User: What is the starting design, and how does it sit on its target?

The target, an Atu4866 domain-containing protein from Actinoplanes: MRFHRHVDTTDLDAAGVPVGPWLSADGTVRLDIKTDGTYVGKVLGRKRPARGTYHLEDGVLTLDDDSGLHTPVTVRGDALEMAGHRLGRVAL

The starting minibinder: SEEEREELIAEILLDIIIDLRNESPERREKIKERLIKKLKKEGFPSREFVEIFEEAAEKIGKVKEEDRKKALIEYIPWDIYIFLDALVRKILQ

Expert: The binder lays its fifth helix across the target's strands. Its Trp78 nestles among target Leu31, Tyr39, Gly41, Ala50 and Met82, with Tyr81 and Ile82 meeting target Val43 nearby. Binder Phe49, Ile52, Pro77 and Ile80 gather around target Leu69. All structures and binding effects here are computed predictions, not measurements.

User: Is a binder with Glu74→Ile and Asp79→Asn predicted to be an improvement?

Expert: No, a step backward. Glu74, in the fourth helix, grazes target Arg46 and Arg48, while Asp79, in the fifth, hydrogen-bonds to target Thr71. The new design has no reliable placement, so neither replacement can be singled out.

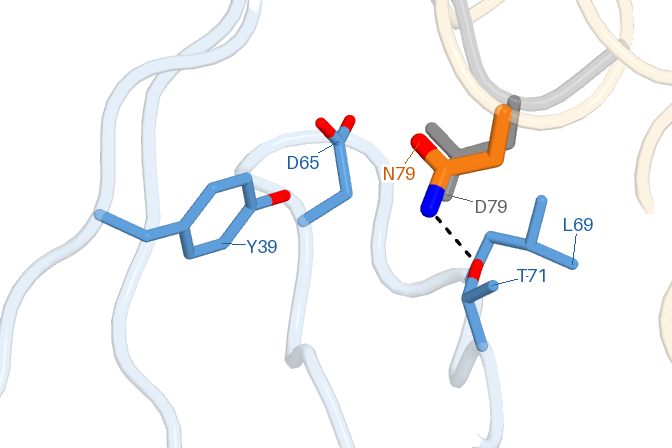
Asp79→Asn near target Tyr39, Asp65, Leu69 and Thr71, with the old side chain gray, the new one orange and target residues blue. Only one of the repeated predictions is pictured each time, with dashes for its possible hydrogen bonds; a bond that most other predictions lack is treated as absent in the text.

User: Is the Phe49→Gln design predicted to bind more strongly?

Expert: No, it appears to bind more weakly. Phe49, in the third helix, rests on target Leu69, and with glutamine the binding arrangement becomes uncertain. A polar amide is probably a poor cover for that leucine.

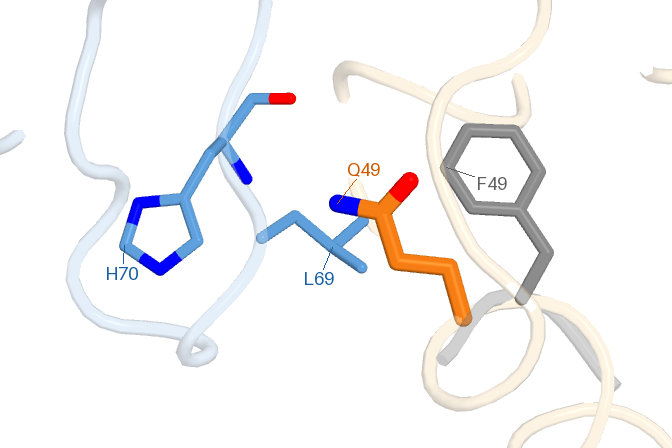
Phe49→Gln, laid onto the earlier pose, near target Leu69 and His70.

User: Is Asp79→Asn alone likely to make the binder stickier?

Expert: No, binding is likely unchanged. Asparagine removes a negative charge beside target Asp65 and keeps the Thr71 hydrogen bond, but binder Phe49 slips off target Leu69 and Pro77 off Ser67. These effects may cancel. The earlier setback therefore seems to involve Glu74→Ile, alone or in combination.

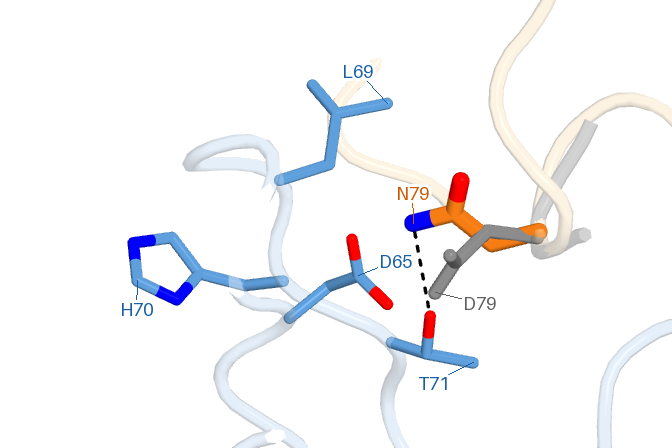
Asp79→Asn near target Asp65, Leu69, His70 and Thr71.

User: Are Glu2→Leu and Glu74→Tyr predicted to improve on the template, the best design so far?

Expert: No, they set it back. Glu2, in the first helix, lies against target Leu44, and the new design finds no convincing position. Losing Glu74's negative charge near the target's arginines could matter, but its effect is not isolated.

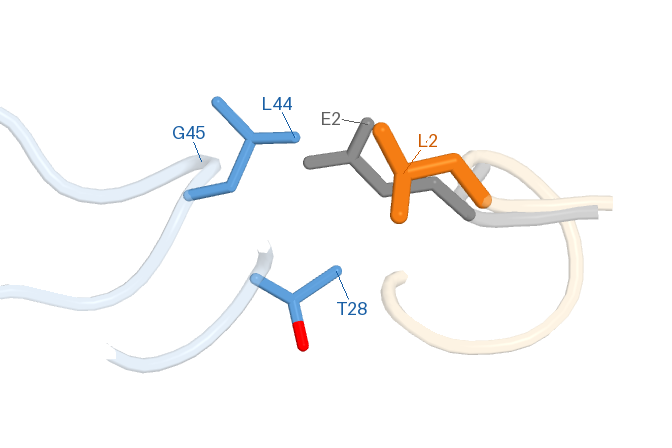
Glu2→Leu, laid onto the earlier pose, near target Thr28, Leu44 and Gly45.

User: Should Arg5→Met with Tyr81→Leu strengthen binding?

Expert: No, predicted binding is weaker. Arg5, in the first helix, only brushes target Thr28, whereas Tyr81 lies against target Val43 and Arg46. Leucine lacks its broad ring, a possible cause, but two residues change and the resulting pose is too uncertain to interpret.

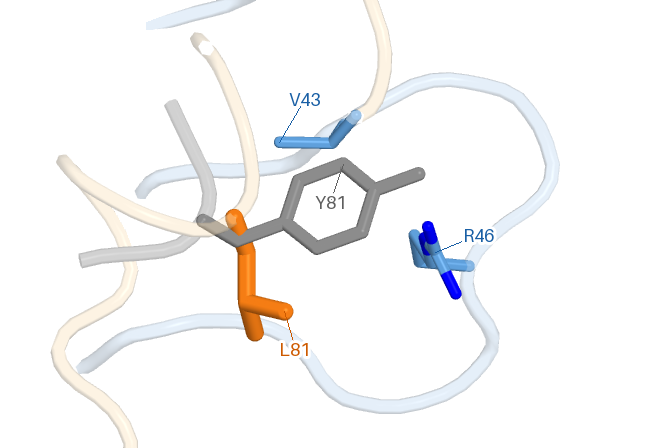
Tyr81→Leu near target Val43 and Arg46.

User: Is Tyr81→His likely to make it stickier?

Expert: No, likely less sticky, again without a dependable pose. Histidine keeps a ring, but a smaller, more polar one. This single replacement suggests that target Val43 and Arg46 suit tyrosine's larger face.

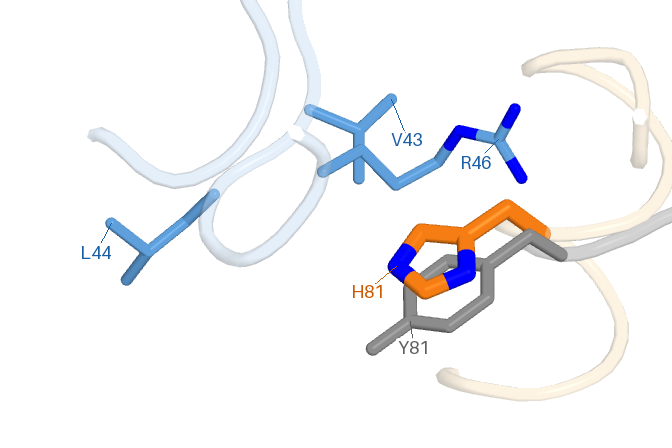
Tyr81→His near target Val43, Leu44 and Arg46.

User: Do Glu48→Asp and Arg89→Ser make a predicted improvement?

Expert: No, the design fares worse and its placement is unclear. Glu48, in the third helix, just reaches target Leu69. Arg89, in the fifth, forms a salt bridge with target Asp26 and a hydrogen bond with Thr28. Serine cannot supply that charge or reach, though either shortening could contribute.

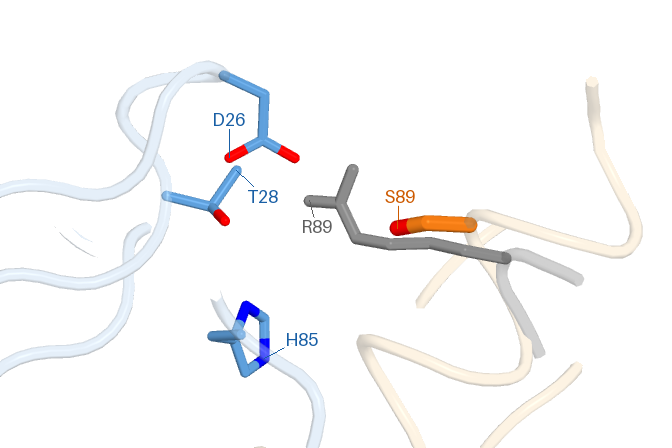
Arg89→Ser near target Asp26, Thr28 and His85.

User: Are Glu51→Lys and Asp79→Pro predicted to tighten binding?

Expert: Yes, binding appears stronger, and this becomes the template. Position 51, in the third helix, has no lasting target contact either way. Pro79 gives up the hydrogen bond to target Thr71 but still meets Asp65 and Leu69, without charge repulsion. Neutral asparagine brought no gain, so proline's rigid, nonpolar ring may suit this spot near the helix's start, though Lys51 could also contribute.

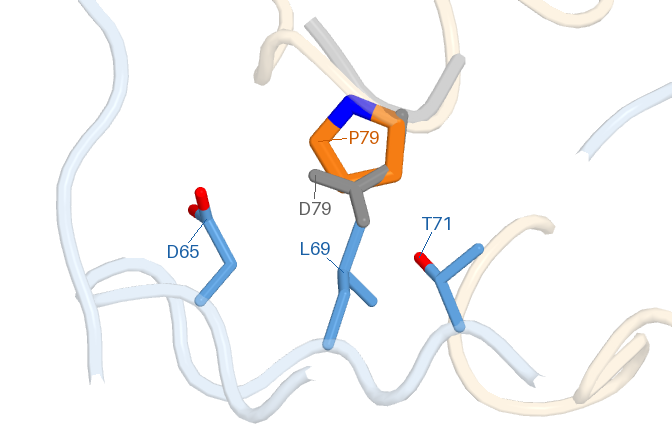
Asp79→Pro near target Asp65, Leu69 and Thr71.

User: Is Ile76→Val likely to add stickiness?

Expert: Yes, it likely does, and valine is kept. The backbone of this loop residue hydrogen-bonds to target Arg46, and now to Arg48 too. Binder Glu74 also settles against Arg46 and bonds to the target's Lys47 and Arg48 backbone. The smaller side chain may let the two loops fit together better.

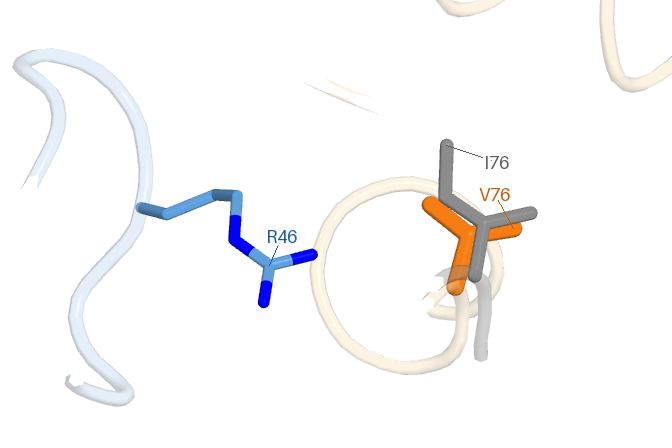
Ile76→Val near target Arg46.

User: Are Ile31→Ala and Ile52→Lys predicted to beat the template?

Expert: Yes, they improve on it and both carry forward. Position 31, in the second helix, makes no steady contact before or after. Lys52, in the third, keeps isoleucine's contact with target Leu69 and adds packing and a hydrogen bond to Ser67's backbone. A long carbon chain with a polar tip plausibly serves both residues, although Ala31's share is unknown.

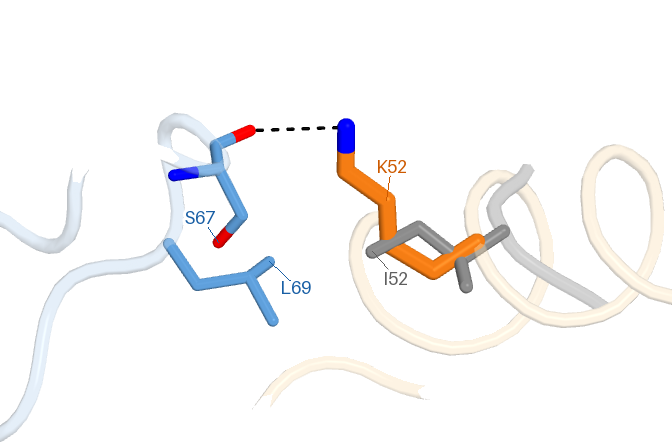
Ile52→Lys near target Ser67 and Leu69.

User: Is the Ile82→Thr design predicted to bind more strongly?

Expert: No, it appears to bind far more weakly. Threonine keeps the backbone hydrogen bond to target His85 and the contact with Ala83, but loses Val43 and Met82. Binder Glu6 also leaves target Gly45, and Trp78 leaves Lys42. A smaller, polar side chain probably leaves this hydrophobic patch poorly filled.

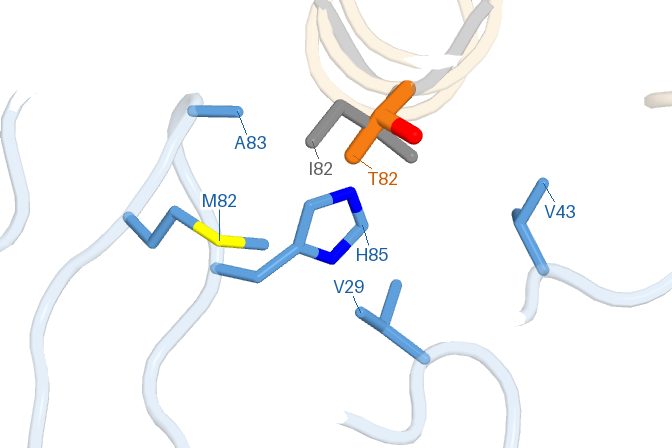
Ile82→Thr near target Val29, Val43, Met82, Ala83 and His85.

User: Are Glu6→Ile and Asn22→Ser likely to make the binder stickier?

Expert: Yes, likely stickier, giving a new template. In the first helix, Glu6 touches target Gly45, while Ile6 covers Leu44 as well. Binder Tyr81 gains a hydrogen bond to that leucine's backbone. Loop position 22 has no regular contact in either form, so added nonpolar packing is a plausible but unseparated cause.

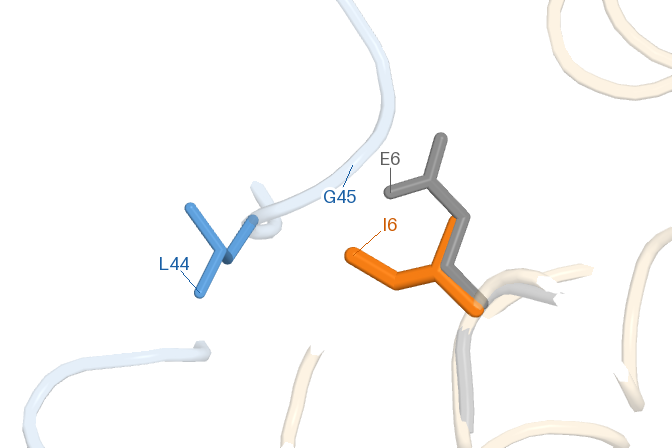
Glu6→Ile near target Leu44 and Gly45.

User: Is the reversal Val76→Ile a predicted improvement?

Expert: No, it is roughly equal, and valine stays. Both residues bond through their backbone to target Arg46, though binder Tyr81 loses its bond to target Leu44. Valine's earlier advantage seems to depend on the surrounding design.

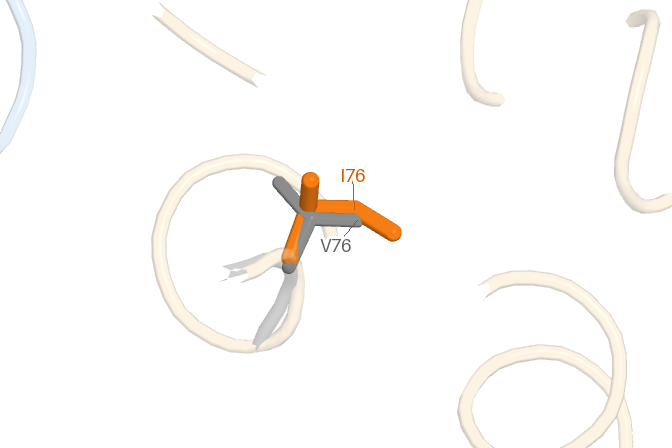
Val76→Ile, with no target residue close enough to be drawn.

User: Are Phe49→Ile and Lys52→Arg expected to strengthen binding?

Expert: No, it appears weaker. Ile49 still touches target Leu69. Arg52 retains the Ser67 backbone bond but leaves Leu69, and binder Trp78 loses target Lys42. Thinner coverage of Leu69 could be responsible, through either replacement or both.

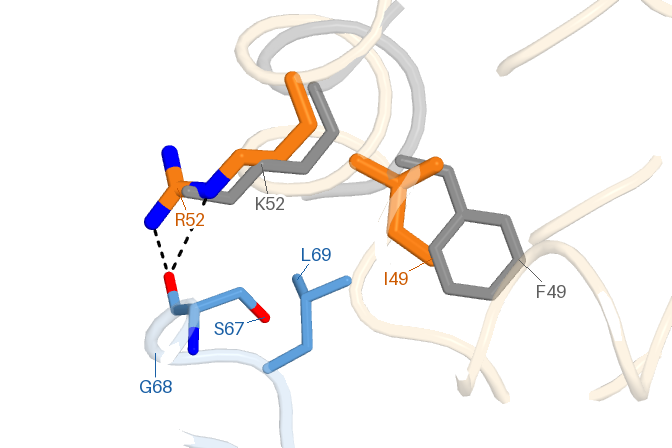
Lys52→Arg and Phe49→Ile near target Ser67, Gly68 and Leu69.

User: Is Phe44→Leu likely to make it stickier?

Expert: Yes, likely stickier, and it joins the template. By now the binder's loop residue Phe44 has no steady hold on target Ala83, and leucine restores that contact. Binder Arg5 gains a salt bridge to target Asp26 and touches Thr28, while Glu42 bonds to target Gly84's backbone. Some contacts go, including binder Ile6 with target Leu44, Lys52's packing with Ser67 and Ile73's bond to Arg46. The smaller residue may let the binder reseat itself.

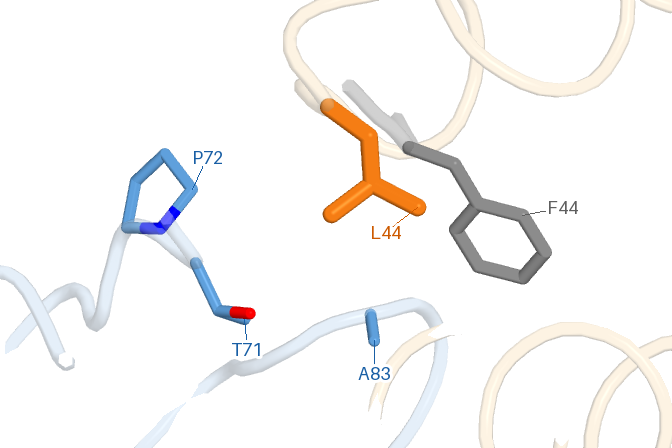
Phe44→Leu, with the old binder laid onto the new pose, near target Thr71, Pro72 and Ala83.

User: Are Phe49→Tyr and Pro77→Gln predicted to be an improvement?

Expert: No, roughly equal, so the template stands. Tyr49 stays on target Leu69 and adds hydrogen bonds to Thr71 and His70's backbone. Gln77, in the loop before the fifth helix, meets target Ser67 and Leu69 as proline does. Binder Asp85 also escapes its repulsion with target Asp26. The contacts do not explain why no gain follows.

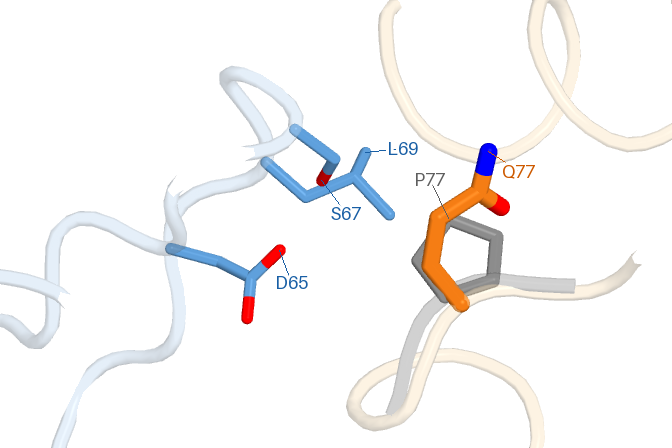
Pro77→Gln near target Asp65, Ser67 and Leu69.

User: Which design comes out best overall?

Expert: The one carrying Glu6→Ile, Asn22→Ser, Ile31→Ala, Phe44→Leu, Glu51→Lys, Ile52→Lys, Ile76→Val and Asp79→Pro. It is predicted to bind far better than the starting design, with a confidently modeled interface.

Its sequence: SEEERIELIAEILLDIIIDLRSESPERREKAKERLIKKLKKEGLPSREFVKKFEEAAEKIGKVKEEDRKKALIEYVPWPIYIFLDALVRKILQ

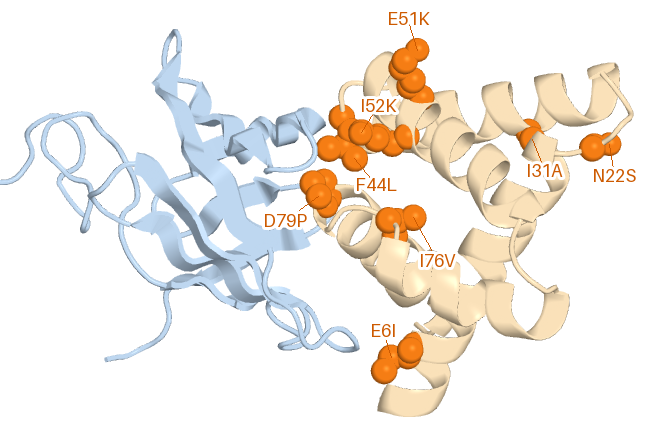
The whole final complex, with the target pale blue, the binder pale orange and side chains that differ from the start as orange spheres.

User: What does this target want from a binder?

Expert: The predictions favor a hydrophobic center on the fifth helix: a sizable nonpolar residue at binder position 82 against target Val43 and Met82, and tyrosine at 81 against Val43 and Arg46. Trp78 contacts the strands extensively, though it is never replaced.

They also favor covering target Leu69, with an aromatic ring at binder position 49, a lysine at 52 that reaches Ser67's backbone, and proline at 79. At the edges, binder Leu44 suits target Ala83, Ile6 suits the Gly45 loop, and the backbone at 76 engages Arg46. Support for Ile6, Lys52 and Pro79 comes only from paired replacements.

Above all, the predictions argue against a small polar residue at 82, and also against histidine at 81 or glutamine at 49. Removing Glu74 or Arg89 looks risky, on less direct evidence, and extra hydrogen bonds alone do not ensure stronger predicted binding.